# Reading a nanobody interface with a Rhodococcus DUF4247 protein

An arginine projects from a helix of the target, a DUF4247 domain-containing protein from Rhodococcus, offering a binder both a positive charge and a long flank to pack against. The binder here is a 114-residue nanobody. All structures and effects on binding described below are computed predictions, not laboratory measurements.

Target sequence: MIGAALLATPACGSQARDHIADTYEYRGTSGDIDTYYSPDPVGTTVSRIVAEDEPAARQADGGNEYLRYDDDIVTVGAAPEGGSTITVEDLDGRYSSGGFVFLGPGFTPGSPAAGNPAGGSGSAK

Starting nanobody: QVQLVESGGGLVQVGGSLRLSCVVSGSISRIYHIGWYRQAPGKRREMVADILKNGSTMYAGSVKGRFTISRDNAKKTSYLQMNNVKPEDTGVYYCRLPYRGSYWGQGTQVTVSS

The two are predicted to dock like this:
Amino acid sequence: MIGAALLATPACGSQARDHIADTYEYRGTSGDIDTYYSPDPVGTTVSRIVAEDEPAARQADGGNEYLRYDDDIVTVGAAPEGGSTITVEDLDGRYSSGGFVFLGPGFTPGSPAAGNPAGGSGSAK
Amino acid sequence: QVQLVESGGGLVQVGGSLRLSCVVSGSISRIYHIGWYRQAPGKRREMVADILKNGSTMYAGSVKGRFTISRDNAKKTSYLQMNNVKPEDTGVYYCRLPYRGSYWGQGTQVTVSS
């Protein structure tokens, strides 16, 4: 029953998801998308997330910041009440169906893993 | 429950140094980032410094080069080393822990006198 090691296995590439889940206020789940809240502005929120967990691809569009990781896509946008809304979804949903290809290189299904390893999947570190 | 307790505040002369501590207690799985904020009389609370789990730091421009934030994960403690303090550094210093929301300490007063 040791869930932490299984949930945080480096081979799964889910460090950003764990970081976000432990750090920000959970606001709910709709379908495959988990939503969180940060009282900080979008730029500050993104800076903290990427400084801890560098994404494989990053792109701004329409006031949102999109961060593609090995197993997840994280989106940060302005919240209606101020601060930031953070969404996390795995790559099996909209991503695998091409829902993010409008963001360009790095957001197409099959894009390279994050970090130093080029192309394909990188080693867990 | 999670609690944050600041300590180390007090009176310090212009140009002097002071070290603040923030001890986090309670059942916490991981501390990803922890920060220091301050509030001068009649002003809004402002960010001073932030430190992430991997050691990355961020500073307000007004304190960069003078203040250093650090953390000791084993003690669940963050430190704010304040060097070359100025009158405008006077205020109540709070630590903030983003952990499934935000936890705040009750603050420690820093007063810079000539």

Numbering runs sequentially along each chain, without an antibody scheme. The arginine is target Arg48, which the nanobody's CDR2 loop meets along with Ala51 and Glu52. CDR1 and CDR3 gather around target Asp22 and Thr23, and CDR3 also reaches Asp40. Every substitution is in the binder, and each variant is compared with its parent, the best design so far.

## CDR3 and its neighbouring loops

Q: Could Arg30→Thr + Tyr99→Lys boost predicted affinity for the target?

A: No, predicted binding falls sharply. In the parent, Arg30 forms a salt bridge with target Asp22, and Tyr99 hydrogen-bonds to target Thr23, backbone to backbone. The variant cannot be placed reliably, so its contacts are unknown and neither substitution can be singled out.

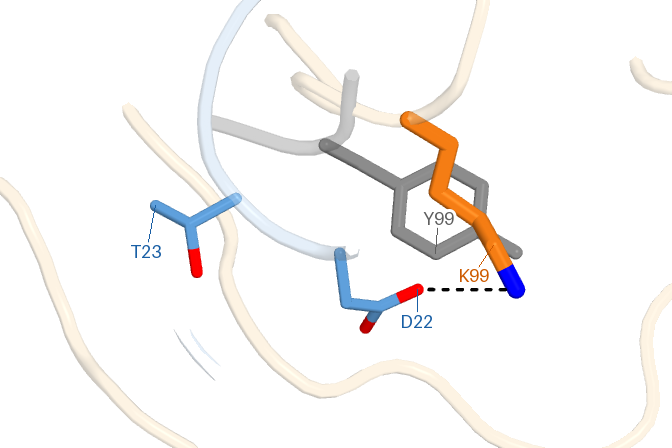
Tyr99→Lys near target Asp22 and Thr23, with the old side chain gray, the new one orange and target residues blue. These views use one predicted model apiece and draw its polar contacts as dashes; the description keeps to bonds found in a majority of the models.

Q: Is Tyr99→Lys + Gly101→Tyr expected to hold the target more firmly than the parent does?

A: No, far less firmly in the model. Gly101 only brushes target Thr23, Tyr24 and Glu25, and a tyrosine may not fit there. No dependable pose emerges, however, and the recurring Lys99 could equally be responsible.

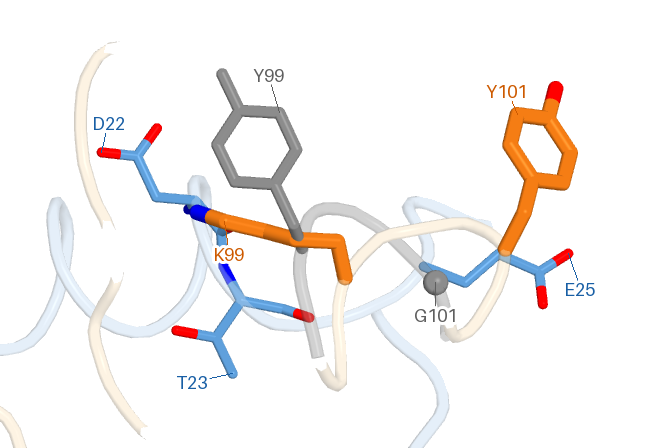
Tyr99→Lys + Gly101→Tyr laid onto the parent's pose, with target Asp22, Thr23 and Glu25.

Q: Does Ser56→Asp + Arg96→Leu improve modelled recognition of the target?

A: No, modelled recognition is much worse. Ser56 hardly meets target Ala51, whereas Arg96 forms a salt bridge with target Asp40, despite lying near the like-charged Arg48. Leucine cannot make that bridge, a plausible cost, though the variant's placement is uncertain and Asp56 may contribute.

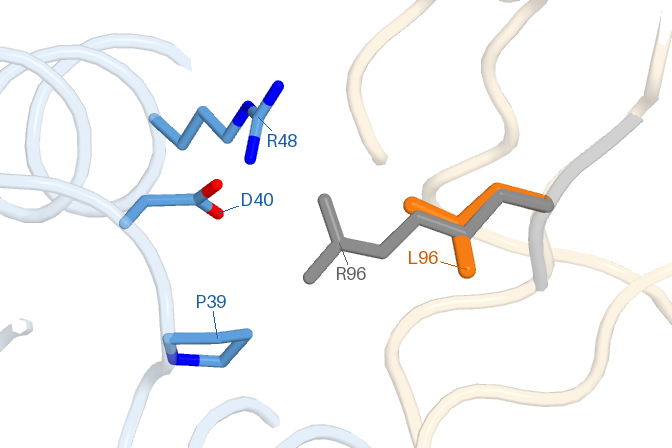
Arg96→Leu laid onto the parent's pose, with target Pro39, Asp40 and Arg48.

Q: Could Ser102→Thr boost computed affinity?

A: Yes, computed binding improves, and Thr102 is carried forward. Both serine and threonine make only glancing contact with target Pro39, so the contacts do not explain the gain. Threonine's branched side chain might steady this end of CDR3.

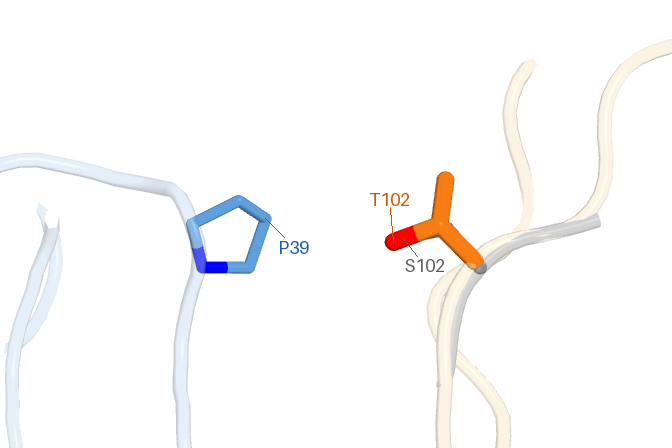
Ser102→Thr beside target Pro39.

## CDR1 and CDR2 against the helices

Q: Does Tyr32→Leu + Gly101→Phe leave the target more firmly bound in the model?

A: No, the predicted hold is far weaker. The parent's Tyr32, in CDR1, rests against target Asp18, His19, Asp22 and Glu52. Leucine lacks its broad ring and polar tip, while phenylalanine adds bulk beside target Thr23. Either could matter, and the variant has no trustworthy pose to help distinguish them.

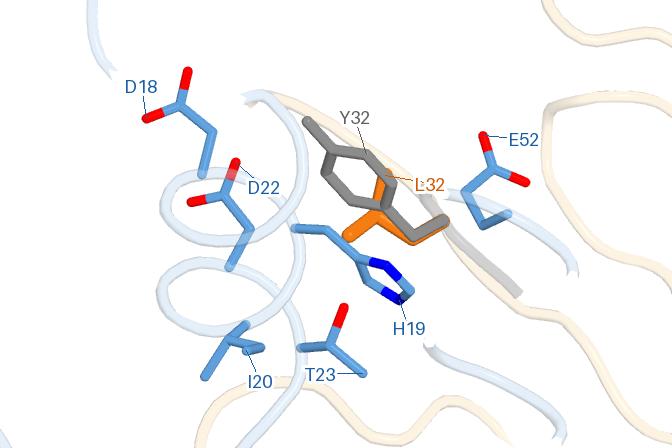
Tyr32→Leu laid onto the parent's pose, with target residues including Asp18, His19, Asp22 and Glu52.

Q: Does Asn54→Ser + Met58→Gln confer better predicted recognition?

A: No, predicted recognition worsens greatly. Asn54 hydrogen-bonds to the backbone of target Ala51, and both packs against target Glu52 and bonds to it through its own backbone. Met58 lies against target Arg48. Serine may be too short and glutamine too polar for these roles, but the variant's arrangement is unresolved.

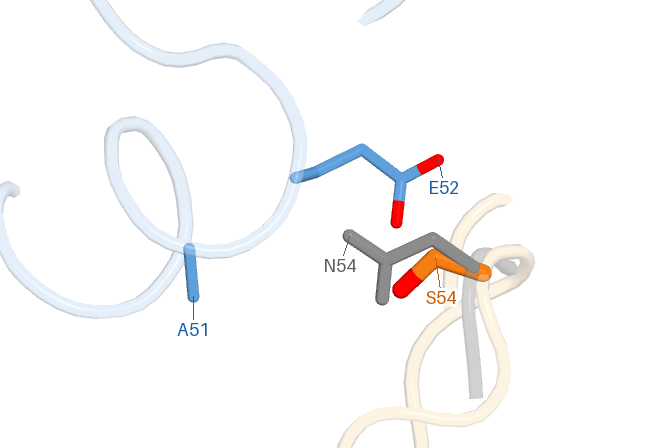
Asn54→Ser laid onto the parent's pose, with target Ala51 and Glu52.

Q: Could His33→Ser + Leu52→Met raise the expected affinity?

A: Yes, binding is expected to strengthen, and both substitutions join the parent. His33 packs against target Thr23 and Arg48, while Ser33 keeps no consistent contact. Leu52 touches target Arg48, Ala51 and Glu52, while Met52 settles on Arg48. Elsewhere, binder Gly101 gains a backbone-to-backbone hydrogen bond with target Thr23. A smaller residue and a more flexible one may together let CDR3 seat better, though their separate effects are unknown.

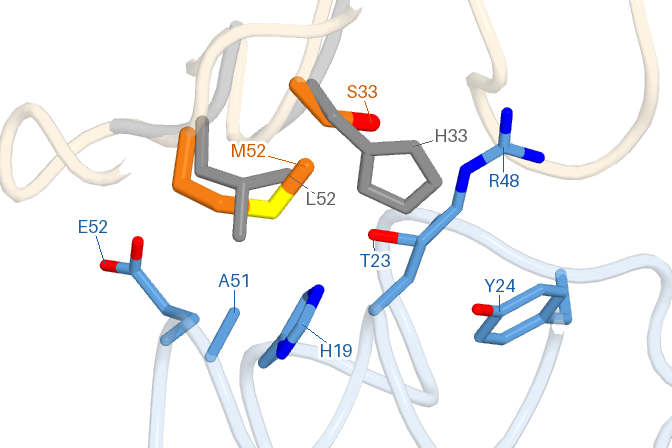
His33→Ser + Leu52→Met, with target residues including Thr23, Arg48, Ala51 and Glu52.

## Around target Asp22 and Pro39

Q: Is the target predicted to be held more firmly with Tyr32→Glu + Pro98→Ile?

A: No, much less firmly in the prediction. Glu32 replaces the tyrosine's packing with a negative charge near target Asp22, which probably repels it. Pro98 only grazes target Asp22 and Thr23, whereas Ile98 presses against Thr23, Tyr24 and Pro39.

The wider interface shifts too. Binder Lys53, Tyr99 and Arg100 lose backbone hydrogen bonds to target Glu52, Thr23 and Asp22, respectively, and binder Asp50 approaches the like-charged target Asp40. New contacts from Ser33 to target Arg48 and from Met58 to target Thr44 apparently cannot compensate.

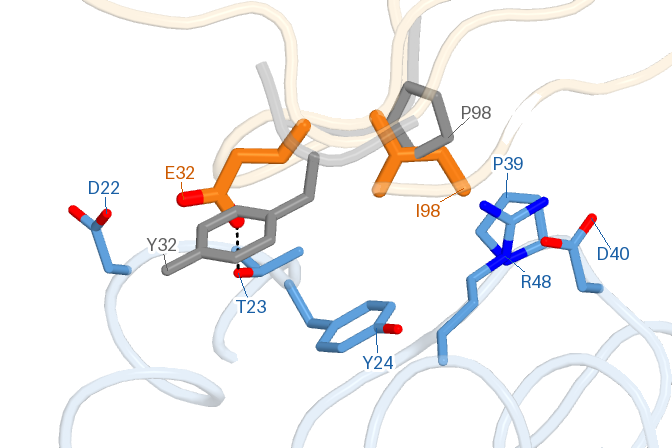
Tyr32→Glu + Pro98→Ile, with the parent laid onto the new pose near target Asp22, Thr23, Tyr24 and Pro39.

Q: Does Ser29→Asn improve computed recognition?

A: No, computed recognition is about the same, and the parent stays. Ser29 in CDR1 scarcely reaches target Asp22, while Asn29 packs against it and forms a hydrogen bond. The new bond may merely repay the cost of displacing water from these polar groups.

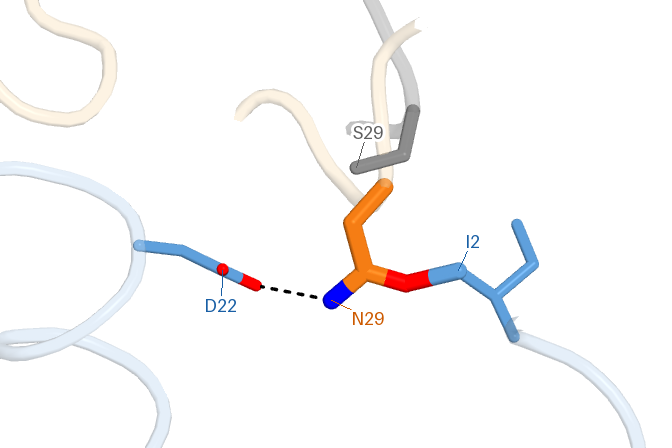
Ser29→Asn with target Ile2 and Asp22.

Q: Could Thr102→Gly boost modelled affinity?

A: No, modelled binding drops steeply. Thr102 only skims target Pro39, so lost contact hardly explains why the variant lacks a reliable pose. Glycine may loosen CDR3, an inference that also fits threonine's advantage over serine.

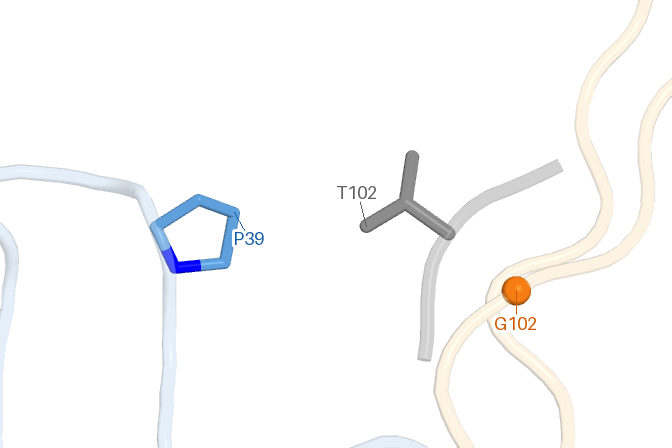
Thr102→Gly beside target Pro39.

Q: Would Arg30→Phe give a firmer predicted hold than the parent's?

A: No, the predicted hold is far weaker. In this parent, Arg30 touches target Asp22 only lightly, and Phe30 packs against it. Despite the closer contact, a nonpolar ring probably suits this acidic spot less well than a positive charge does.

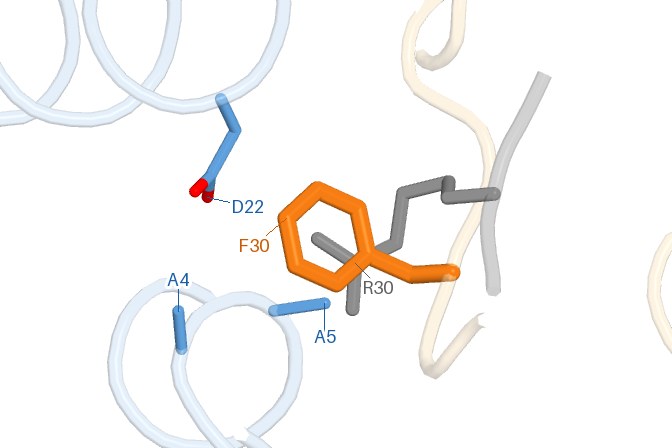
Arg30→Phe with target Ala4, Ala5 and Asp22.

Q: Does Ser56→Gly + Pro98→Ile improve recognition in the model?

A: No, modelled recognition is far poorer. Gly56 gives up serine's faint contact with target Ala51. Ile98 again packs against target Thr23, Tyr24 and Pro39, and binder Thr102 closes onto Pro39, but binder Tyr32 loses its packing with target His19, Asp22 and Glu52. Both Ile98 variants fare poorly, yet neither separates isoleucine from its accompanying substitution.

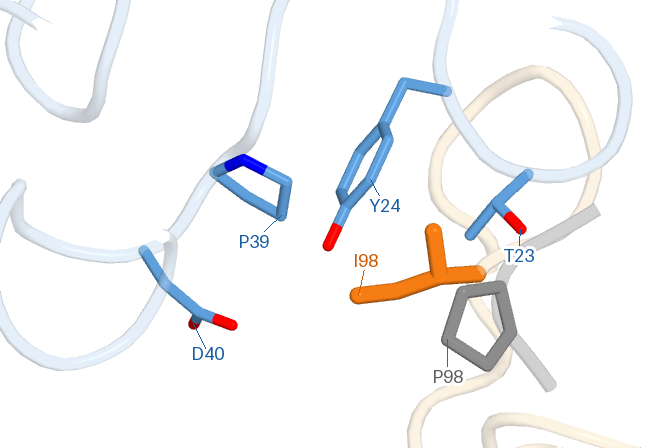
Pro98→Ile with target Thr23, Tyr24, Pro39 and Asp40.

Q: Could Tyr32→Asn boost predicted binding?

A: No, predicted binding is greatly reduced. Asparagine is polar but probably too small to cover target Asp18, His19, Asp22 and Glu52 as tyrosine does, and no convincing pose results. This lone substitution suggests that the ring matters, whether for packing or for supporting the binder's loops.

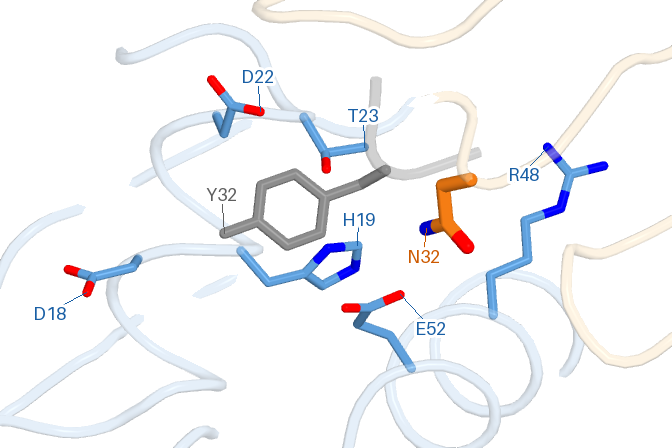
Tyr32→Asn with target residues including Asp18, His19, Asp22 and Glu52.

## The contacts at target Thr23 and Glu52

Q: Is Tyr99→Arg expected to leave the target more firmly bound?

A: No, the expected grip is much looser. Tyr99 bonds to target Thr23 through its backbone, which arginine could also do in principle, yet the variant has no settled placement. Together with the Lys99 variants, this suggests that a ring helps shape the loop or that positive charge is unwelcome here.

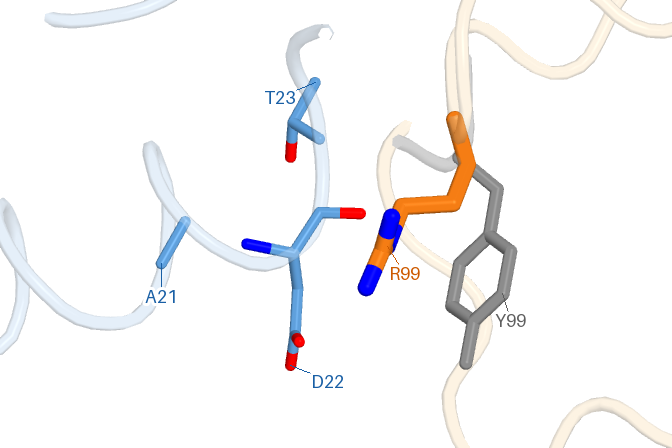
Tyr99→Arg laid onto the parent's pose, with target Ala21, Asp22 and Thr23.

Q: Does Arg96→Lys + Pro98→His confer better computed recognition?

A: No, computed recognition deteriorates severely. Lysine keeps the charge but lacks arginine's reach and forked tip for pairing with target Asp40. Histidine replaces a rigid proline near target Asp22 and Thr23. The variant's pose is uncertain, and either change could be responsible.

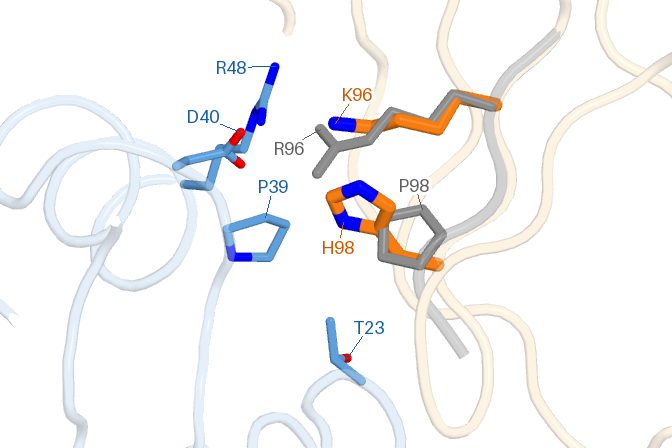
Arg96→Lys + Pro98→His laid onto the parent's pose, with target Thr23, Pro39, Asp40 and Arg48.

Q: Could Asn54→Leu + Tyr99→Phe raise modelled affinity?

A: No, modelled binding declines. Phe99 keeps the backbone bond with target Thr23. Leu54 retains the contacts with target Glu52 but loses the hydrogen bond to Ala51, and binder Tyr32 stops packing against Glu52. The missing amide is a plausible cause, though tyrosine's lost hydroxyl may also count.

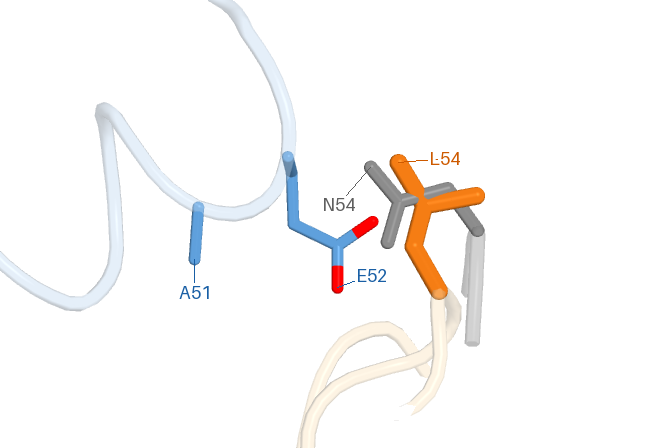
Asn54→Leu beside target Ala51 and Glu52.

Q: Does Asn54→Trp hold the target more firmly in the prediction?

A: No, the predicted hold is much weaker. Asn54 fits against target Ala51 and Glu52, while the tryptophan variant cannot be positioned with confidence. Its large ring probably crowds the spot and cannot reproduce the amide's hydrogen bond.

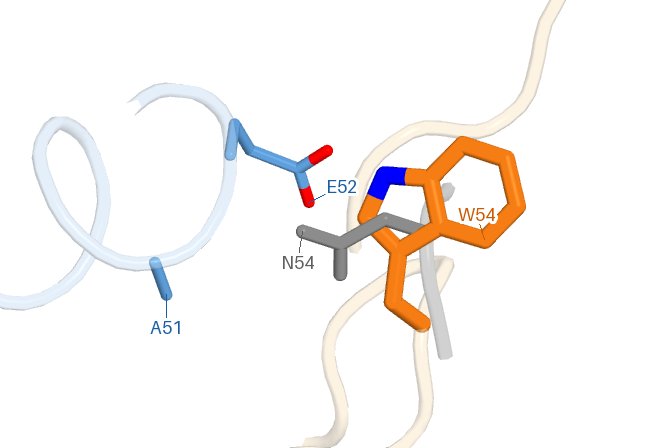
Asn54→Trp beside target Ala51 and Glu52.

Q: Does Pro98→Leu improve predicted recognition?

A: Yes, predicted recognition improves, and Leu98 is kept. Where proline only grazes target Asp22 and Thr23, leucine packs against Thr23 and Pro39, whose methyl group and ring plausibly suit a nonpolar partner. Binder Tyr32 loses its packing with target His19, Asp22 and Glu52, just as in Ser56→Gly + Pro98→Ile. That loss alone therefore cannot explain the earlier result, which may reflect Gly56 or isoleucine's branching close to the backbone.

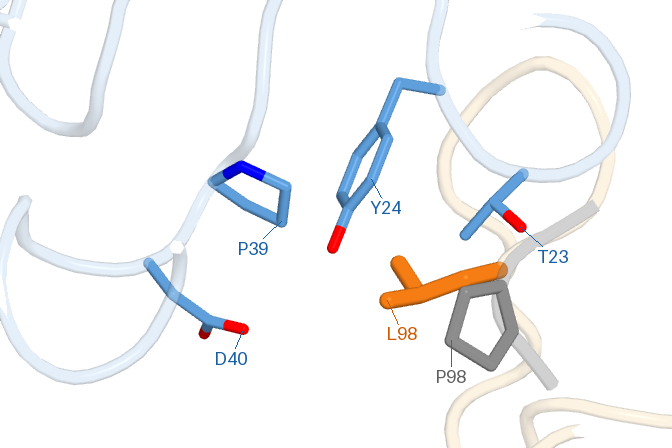
Pro98→Leu with target Thr23, Tyr24, Pro39 and Asp40.

## The whole interface

The best design carries His33→Ser + Leu52→Met + Pro98→Leu + Ser102→Thr. It is predicted to bind far better than the starting nanobody, with a confidently modelled interface.

Final nanobody: QVQLVESGGGLVQVGGSLRLSCVVSGSISRIYSIGWYRQAPGKRREMVADIMKNGSTMYAGSVKGRFTISRDNAKKTSYLQMNNVKPEDTGVYYCRLLYRGTYWGQGTQVTVSS

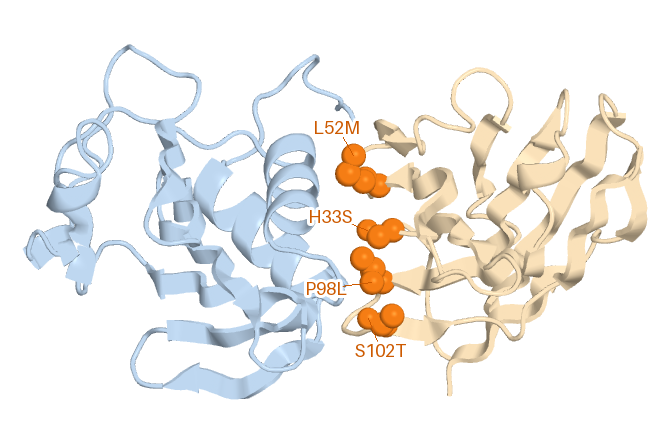
The final complex, with the target pale blue, the binder pale orange and side chains that differ from the start as orange spheres.

Around target Arg48, the predictions favor a binder that combines opposite charge with flexible packing: Asp50 makes a salt bridge, while Met52 and Met58 lie against the arginine. Met52 is favored together with a small Ser33. Nearby, binder Lys53 and Asn54 hold target Glu52, and the small amide at 54 also bonds to the backbone of target Ala51.

In CDR3, they favor Arg96 for target Asp40, Leu98 for target Thr23 and Pro39, and Arg100 for target Asp22. The backbones of binder residues 99 to 101 bond to target Thr23, apparently best supported by an aromatic residue at 99, glycine at 101 and threonine at 102. In CDR1, Arg30 and Tyr32 remain preferred over the replacements tried, although neither is a main contact in the final model.

The predictions disfavor phenylalanine at binder position 30, asparagine at 32, tryptophan at 54, positive charge at 99 and glycine at 102. Paired substitutions also warn, less conclusively, against replacing Arg96, adding bulk at 101 or placing an acid beside target Asp22.